Target, a CHAD domain-containing protein from a Poribacteria bacterium: MAKARKVTGVAPLRSYYENARIILPQRLEEVYTWEPFIRDETRREELHNMRISIKRLRYTMELFRVAYQNGSQQSAVSGQGSSDLTPDNQYAECLAKLVDLQEILGDIHDADVVLEVLADYASQLGNQGKQGPVYPGIVRLIARTEKARKADYETFLEKWDQLSAAGFKQELLSFFNSSVLVHCSTMVSGEF

Starting binder, a 64-residue minibinder: MDTEERTIEYTSDDGRVFEVTVLMSDDSMKFKVKNLSKDKKPVTKEEFKNAIIYYLKNEDKLSQ

In silico complex, binder last:
């Protein structure tokens, strides 16, 4: 079966910015499909899926980062002086928040994997092994891992709630729906 | 903070090298596994599991 014919002659930069406005909101929506499940700490798969979706969003944002840095360069030419609220700085701050979420969700997932290992180890002990010193050690390590997991889960919810209260989703959508080319294009009329 | 940190090296059968870190405080424990090999490949779930198993068998923590 022949593949669909590629369109030739399309300016790569224009297609790049058009793709950013399409793909980035989709990646963001994928993250938020998991939001209804995060208040149940036992939803290990959904928490892990949120981490995966955040990773995909973050990598997609890095891929398209140039689209949002060019606006900063144009603003500097206009003589606006330094500002912590430039589009590039805000984009980088959003990326940092996503990295922070990805890391804490990763810690939760790692704890779940540790618990799997410990449970498997305990299940492989025979009756005689469970009478020895190894089994109480496994029980202690499980309890320690569960406590660390619970602390990380509570930290995750606190971070999520802070971002939600700050309007983080809307802030990202605002970036994704705006275009540095749109600002540049106001000087060039409708050729794009 | 009364957090203790212990780090060991683990080399898998295929020769990849990992740093296994255990963070201990009061009643809690966490594992961190970092790829020390020259490749840029992430630590897989299976490699993470094997690193934990290696630590448990070689550090005798289960007897305490």
């Amino acid at each position: 079966m022949a593949k669909a014919r590629k369109v030739t002659g399309v300016a790569p930069l224009r297609s790049y910015y058009e793709n950013a406005r399409i793909i980035l909101p989709q990646r963001l929506e994928e993250v938020y499909t998991w939001e209804p499940f995060i208040r149940d700490e036992t939803r290990r798969e959904e928490l892990h899926n949120m981490r995966i979706s955040i990773k995909r969003l973050r990598y997609t944002m890095e891929l398209f980062r140039v689209a949002y840095q060019n606006g900063s360069q144009q603003s500097a030419v206009s003589g606006q002086g330094s500002s912590d609220l430039t589009p590039d700085n805000q984009y980088a701050e959003c990326l940092a928040k996503l990295v922070d979420l990805q890391e804490i969700l990763g810690d939760i997932h790692d704890a779940d994997v540790v618990l799997e290992v410990l449970a498997d180890y305990a299940s492989q002990l025979g009756n005689q092994g469970k009478q020895g010193p190894v089994y109480p050690g496994i029980v202690r390590l499980i309890a320690r891992t569960e406590k660390a997991r619970k602390a990380d889960y509570e930290t995750f919810l606190e971070k999520w709630d802070q971002l939600s209260a700050a309007g983080f989703k809307q802030e990202l959508l605002s970036f994704f729906n705006s275009s540095v080319l749109v600002h540049c294009s106001t000087m060039v009329s409708g050729e794009f | 903070m009364d957090t203790e940190e212990r780090t060991i090296e683990y080399t898998s059968d295929d020769g990849r090298v990992f740093e296994v870190t255990v963070l201990m405080s009061d009643d809690s424990m966490k594992f961190k596994v970092k790829n020390l090999s020259k490749d840029k490949k992430p630590v897989t779930k299976e490699e993470f599991k094997n690193a934990i198993i290696y630590y448990l068998k070689n550090e005798d923590k289960l007897s305490q």

The site was a helical surface, with the target's nonpolar V113, V114, V117, L118, Y121, V134, I138 and L141 bordered by its charged D110, E116, R144, K147 and D152. The binder met it with two strands, a helix and loops. All the complexes here were modelled, so structures and outcomes alike are predictions, not measurements. Swaps always refer to the binder, and the starting design served as the first lead.

Flagging K30P, K49Y and K61R: this mutant was predicted to bind far more loosely than the start. The binder's K30 had paired with the target's D152, and its helix residue K49 with E116, while K61 only grazed R140. No reliable complex emerged. Losing those charge pairs could have hurt, as could a proline within a strand.

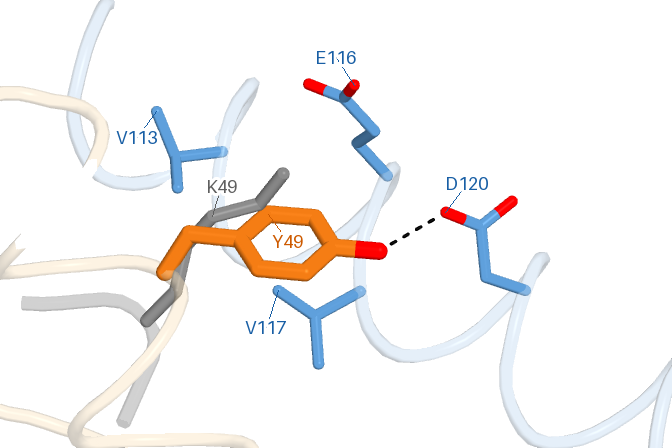
K49Y beside the target's V113, E116, V117 and D120, with the old side chain gray, the new one orange and target residues blue. These views use one predicted model apiece and draw its polar contacts as dashes; only those that persist from model to model count as bonds in the text.

Carrying M29K, F48Y and K57R, the binder was severely impaired in predicted binding and could not be placed with confidence. Its M29 had rested against the target's L141 and R144, its F48 against D110, V113 and V114, and its K57 had brushed Y121. A lysine beside R144 and a hydroxyl near the valines both looked like poor matches.

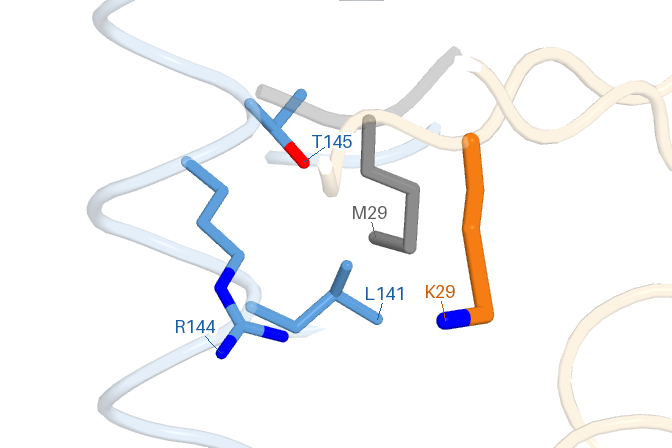
M29K with the target's L141, R144 and T145.

Consider D27A, K45I and Q64D, which worsened predicted binding. The binder's A27 and I45 still touched the target's K147 and V113, but the salt bridges to K147 and E116 were gone. The backbone hydrogen bonds from binder positions 64 and 29 to R140 and R144 also vanished, so the cost may have been spread over several polar links.

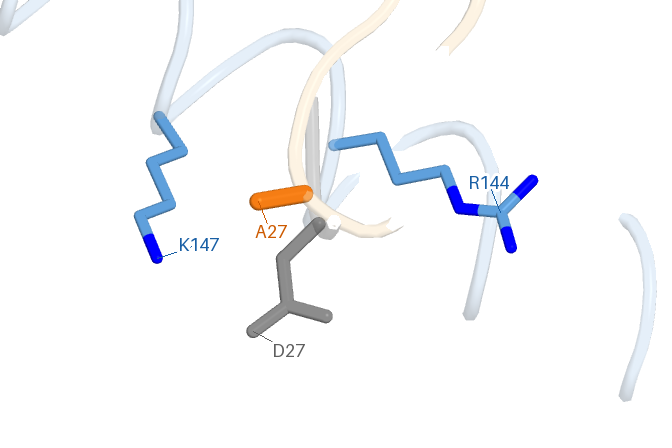
D27A with the target's R144 and K147.

All told, the M24E, M29F mutant was predicted to bind much more strongly. Both swaps sat in strands. The binder's E24 kept methionine's contact with the target's R144 and added a salt bridge, while the loop's D26 formed another and S25 gained a backbone hydrogen bond to the same arginine. F29 gave up its own backbone bond to R144 but stayed against it and L141, and now reached V114. Better charge pairing and fuller nonpolar packing plausibly both helped. This became the current lead.

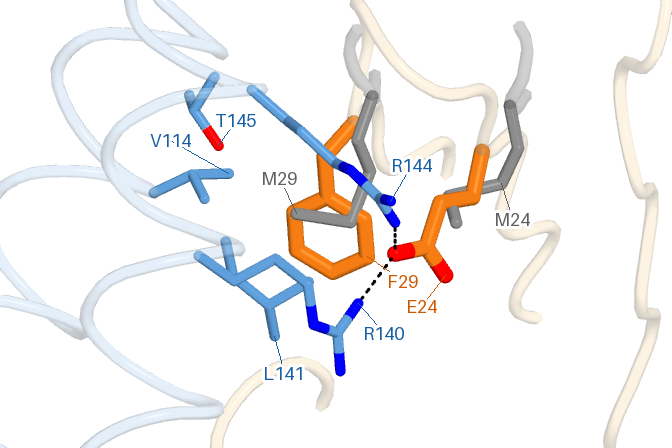
M29F and M24E with the target's V114, R140, L141, R144 and T145.

Flagging F29L, K49H and I52N: probably far looser than the current lead, by the prediction. There was no dependable complex to inspect. The binder's F29 and I52 had both covered the target's V114, so a smaller side chain and a polar one may have left it poorly buried. Histidine, mostly neutral, was also an unlikely partner for E116.

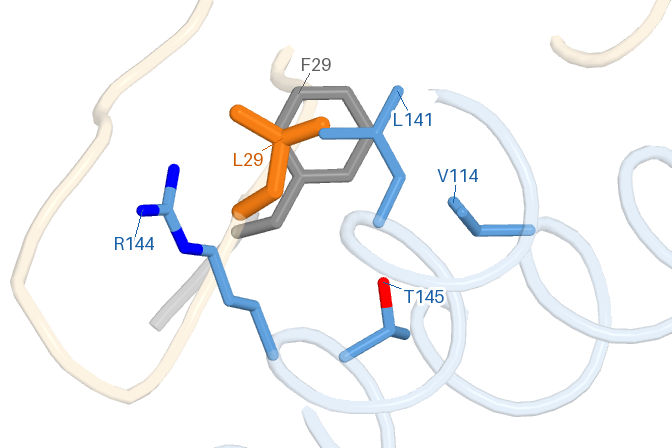
F29L, laid onto the earlier design's pose, with the target's V114, L141, R144 and T145.

With D27E and L62K, the binder was about unchanged in predicted binding. Its E27 preserved the salt bridge to the target's K147. Its L62 had nestled among Y121, V134, G137, I138 and L141, whereas K62 made no lasting contact. The contacts did not explain why that loss cost so little. Neither swap was kept.

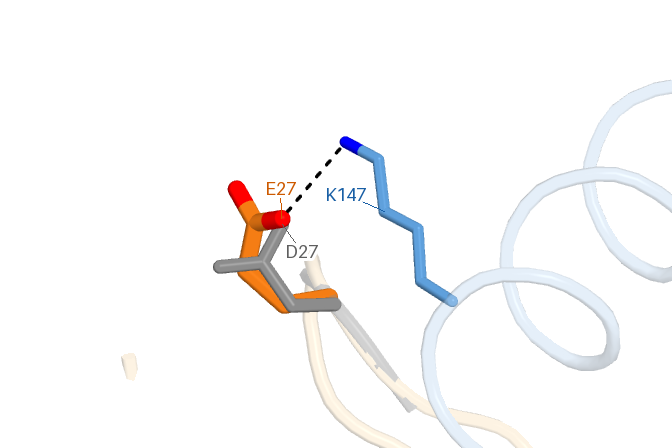
D27E with the target's K147.

Consider K32S, K49H and K57S, which sharply worsened predicted binding. The binder's K32 and K49 had paired with the target's D107 and E116, and its K57 had leaned on Y121. The model found no convincing arrangement, perhaps because shorter side chains offered neither lysine's charge nor its reach.

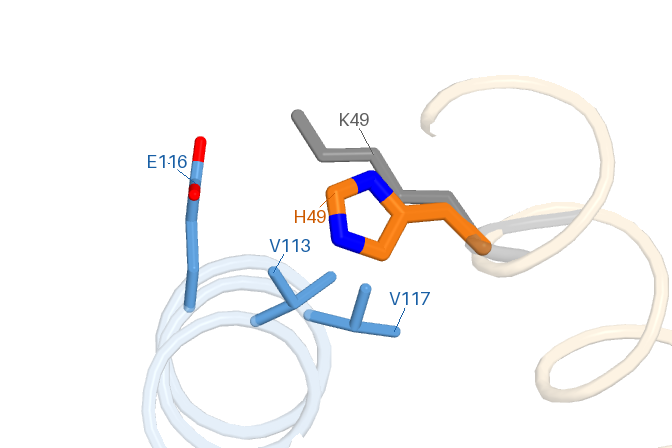
K49H, laid onto the earlier design's pose, with the target's V113, E116 and V117.

All told, F29Y, K32E and K49I gave much weaker predicted binding, again without a trustworthy complex. The binder's E32 would have faced the target's D107 with a like charge, I49 could not pair with E116, and Y29 brought a hydroxyl to a largely nonpolar spot.

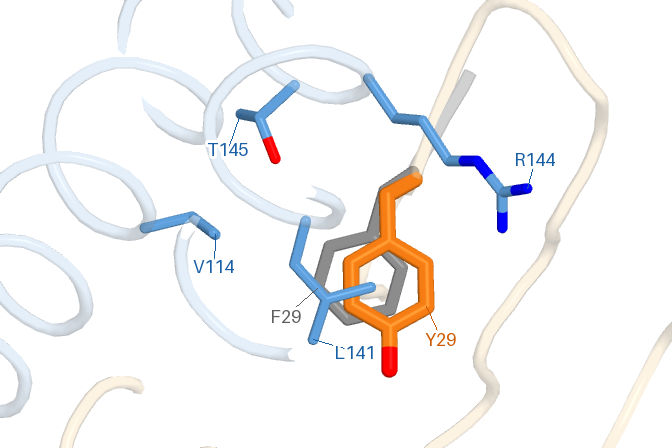
F29Y, laid onto the earlier design's pose, with the target's V114, L141, R144 and T145.

Flagging S25A, F29Y and K32R: predicted to be far looser than the current lead. The binder's R32 held on to the target's D107. Y29 regained the backbone bond to R144 but no longer reached V114, while A25 barely met R144 and D26 lost its salt bridge there. That partly undid the lead's gains and may explain the drop.

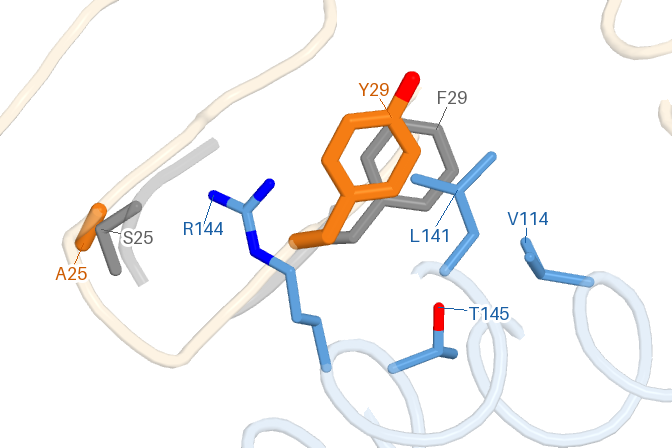
F29Y and S25A with the target's V114, L141, R144 and T145.

Carrying S25N, F48W and I52L, the binder was heavily impaired in predicted binding. Yet its N25 kept the backbone bond to the target's R144, W48 and L52 touched the same residues as before, and only K45's packing against V113 disappeared. The contacts hardly accounted for so large a fall, though side-chain shape may have mattered along the helix.

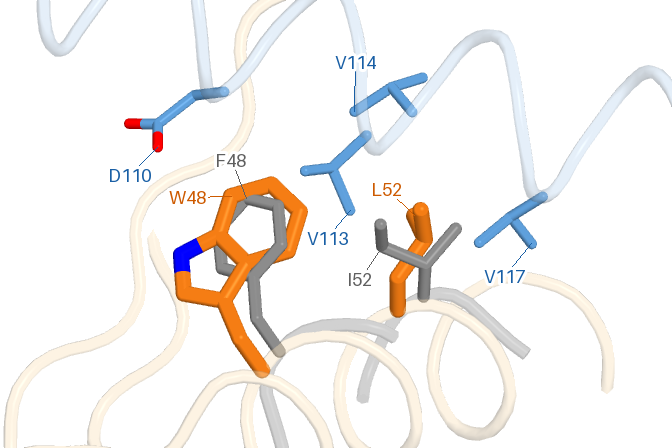
F48W and I52L with the target's D110, V113, V114 and V117.

Consider S25D and L62K, which lowered predicted binding. The binder's D25 retained the backbone bond to the target's R144, and K62 again left the patch around Y121 and I138. Since L62K had been tolerated alongside D27E, suspicion fell partly on S25D, although its contacts showed no fault.

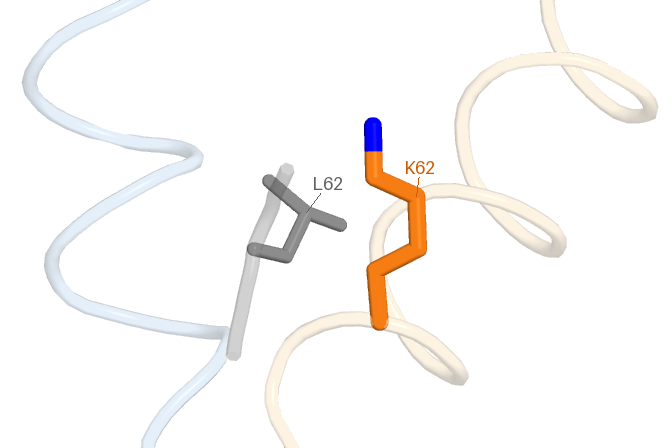
L62K, with the old binder laid onto the new pose and no target residue close enough to draw.

All told, the S25A, D27K, I52V mutant was expected to bind far more weakly. The binder's K27 traded a salt bridge with the target's K147 for a like-charge contact. As in the earlier S25A mutant, the backbone bond at 25 and D26's salt bridge to R144 were lost. The shorter V52 touched V117 but missed V114, as did F29, suggesting that polar and nonpolar contacts both suffered.

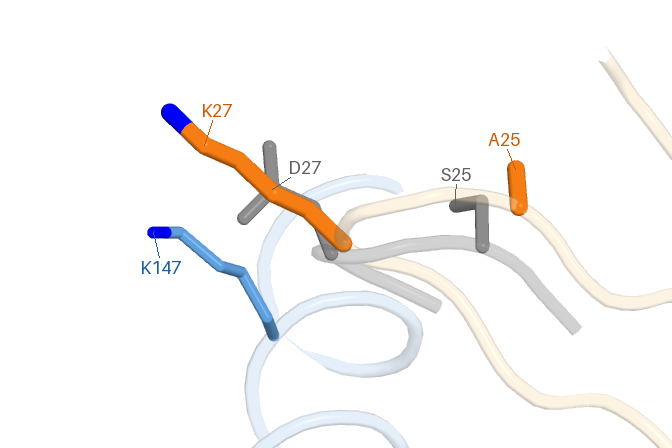
D27K and S25A with the target's K147.

Flagging K30A, F31I and L62M: far looser in the prediction. The binder shifted, and its A30 lost the target's A148 and D152, M62 came away from the nonpolar patch, and the salt bridges from D26 and D27 broke. I31 still touched V114, but new contacts with R144, T145 and Y121 evidently did not compensate.

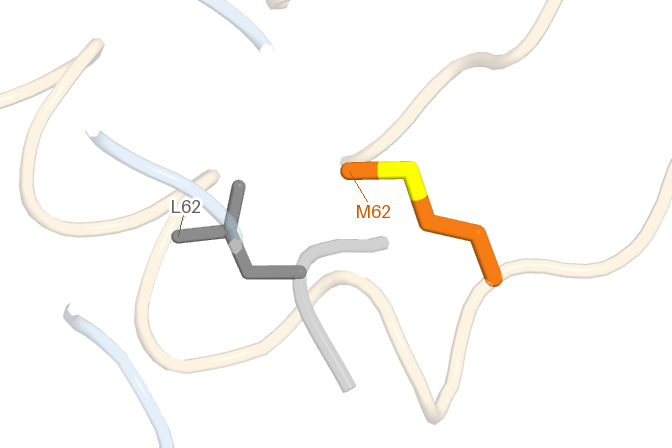
L62M, with the old binder laid onto the new pose and no target residue close enough to draw.

With E24W, K57Y and L62V, predicted binding was greatly impaired and the binder's placement was uncertain. Tryptophan could not replace E24's salt bridge to the target's R144, which was one plausible cause. The other swaps altered side chains that had lain against the target's Y121.

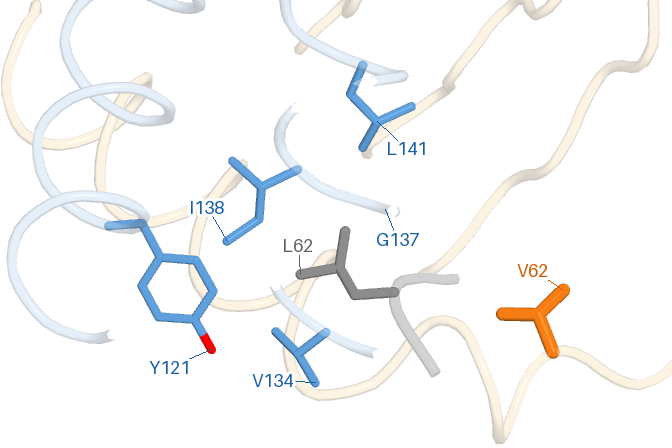
L62V, laid onto the earlier design's pose, with the target's Y121, V134, G137, I138 and L141.

Consider D26E and I52K, which made predicted binding far worse and yielded no credible complex. The binder's E26 kept the charge that had paired with the target's R144. K52 looked the likelier culprit, since it put a charge where isoleucine had covered V114 and V117.

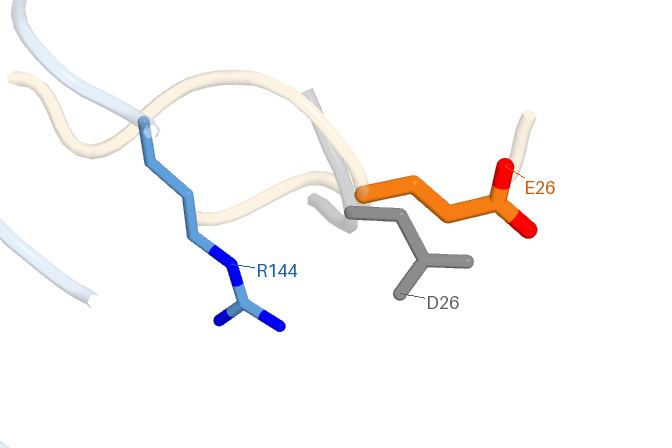
D26E, laid onto the earlier design's pose, with the target's R144.

All told, E24K, D26T and F48W left the binder predicted to bind much more weakly, with no well-defined complex. Both acids that had paired with the target's R144 were gone, one replaced by a potentially repelling lysine. Tryptophan may also have been too bulky against V113 and V114.

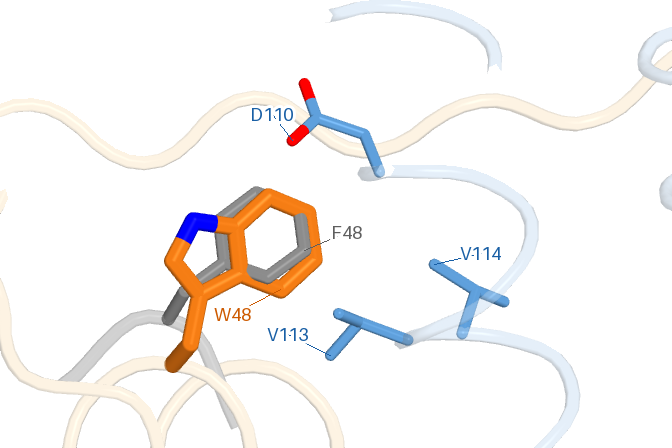
F48W with the target's D110, V113 and V114.

Flagging D26K, K45E and D60H: predicted to be tighter than the current lead. The binder's K26 gave up its bonds to the target's R144 and only skimmed it. On the helix, E45 stayed against V113 and exchanged the E116 salt bridge for a hydrogen bond to H109. In the loop, H60 settled against L141, where aspartate had made no stable contact. The new contacts may have outweighed the losses, though no swap was tested alone. D26's salt bridge was evidently dispensable here, so its loss in earlier mutants need not have caused their decline. All three swaps were kept.

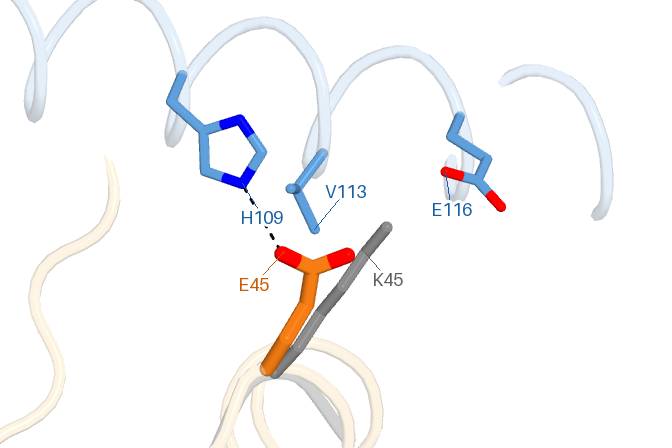
K45E with the target's H109, V113 and E116.

That mutant was the best overall, carrying M24E, D26K, M29F, K45E and D60H. It had a confidently modelled interface and far better predicted binding than the start.

Final binder: MDTEERTIEYTSDDGRVFEVTVLESKDSFKFKVKNLSKDKKPVTEEEFKNAIIYYLKNEHKLSQ

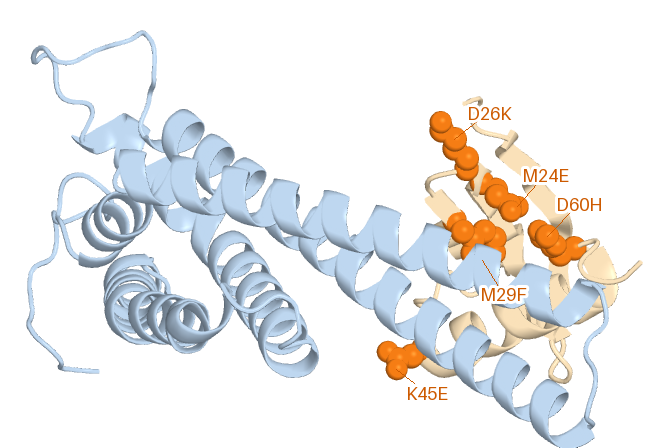
The whole final complex, with the target pale blue, the binder pale orange and side chains that differ from the start as orange spheres.

For this target, the predictions favored a closely fitted nonpolar core: binder F29 against the target's V114, L118, L141 and R144, with F48 and I52 covering the V113, V114 and V117 surface. Binder L56, K57, H60 and L62 extended the contact across Y121 and L141, though L62 could be lost in one setting. Around the core they favored complementary charges, with an acid at binder 24 for the target's R144, either acid at 27 for K147, and lysines at 30 and 49 for D152 and E116. Serine at 25 and a glutamate at 45 reaching H109 completed the rim. Since swaps always came in groups, the warnings apply to combinations, but the predictions argued against polar, charged or reshaped side chains at 48 and 52, departures from phenylalanine at 29, and positive charges at 24 or 27.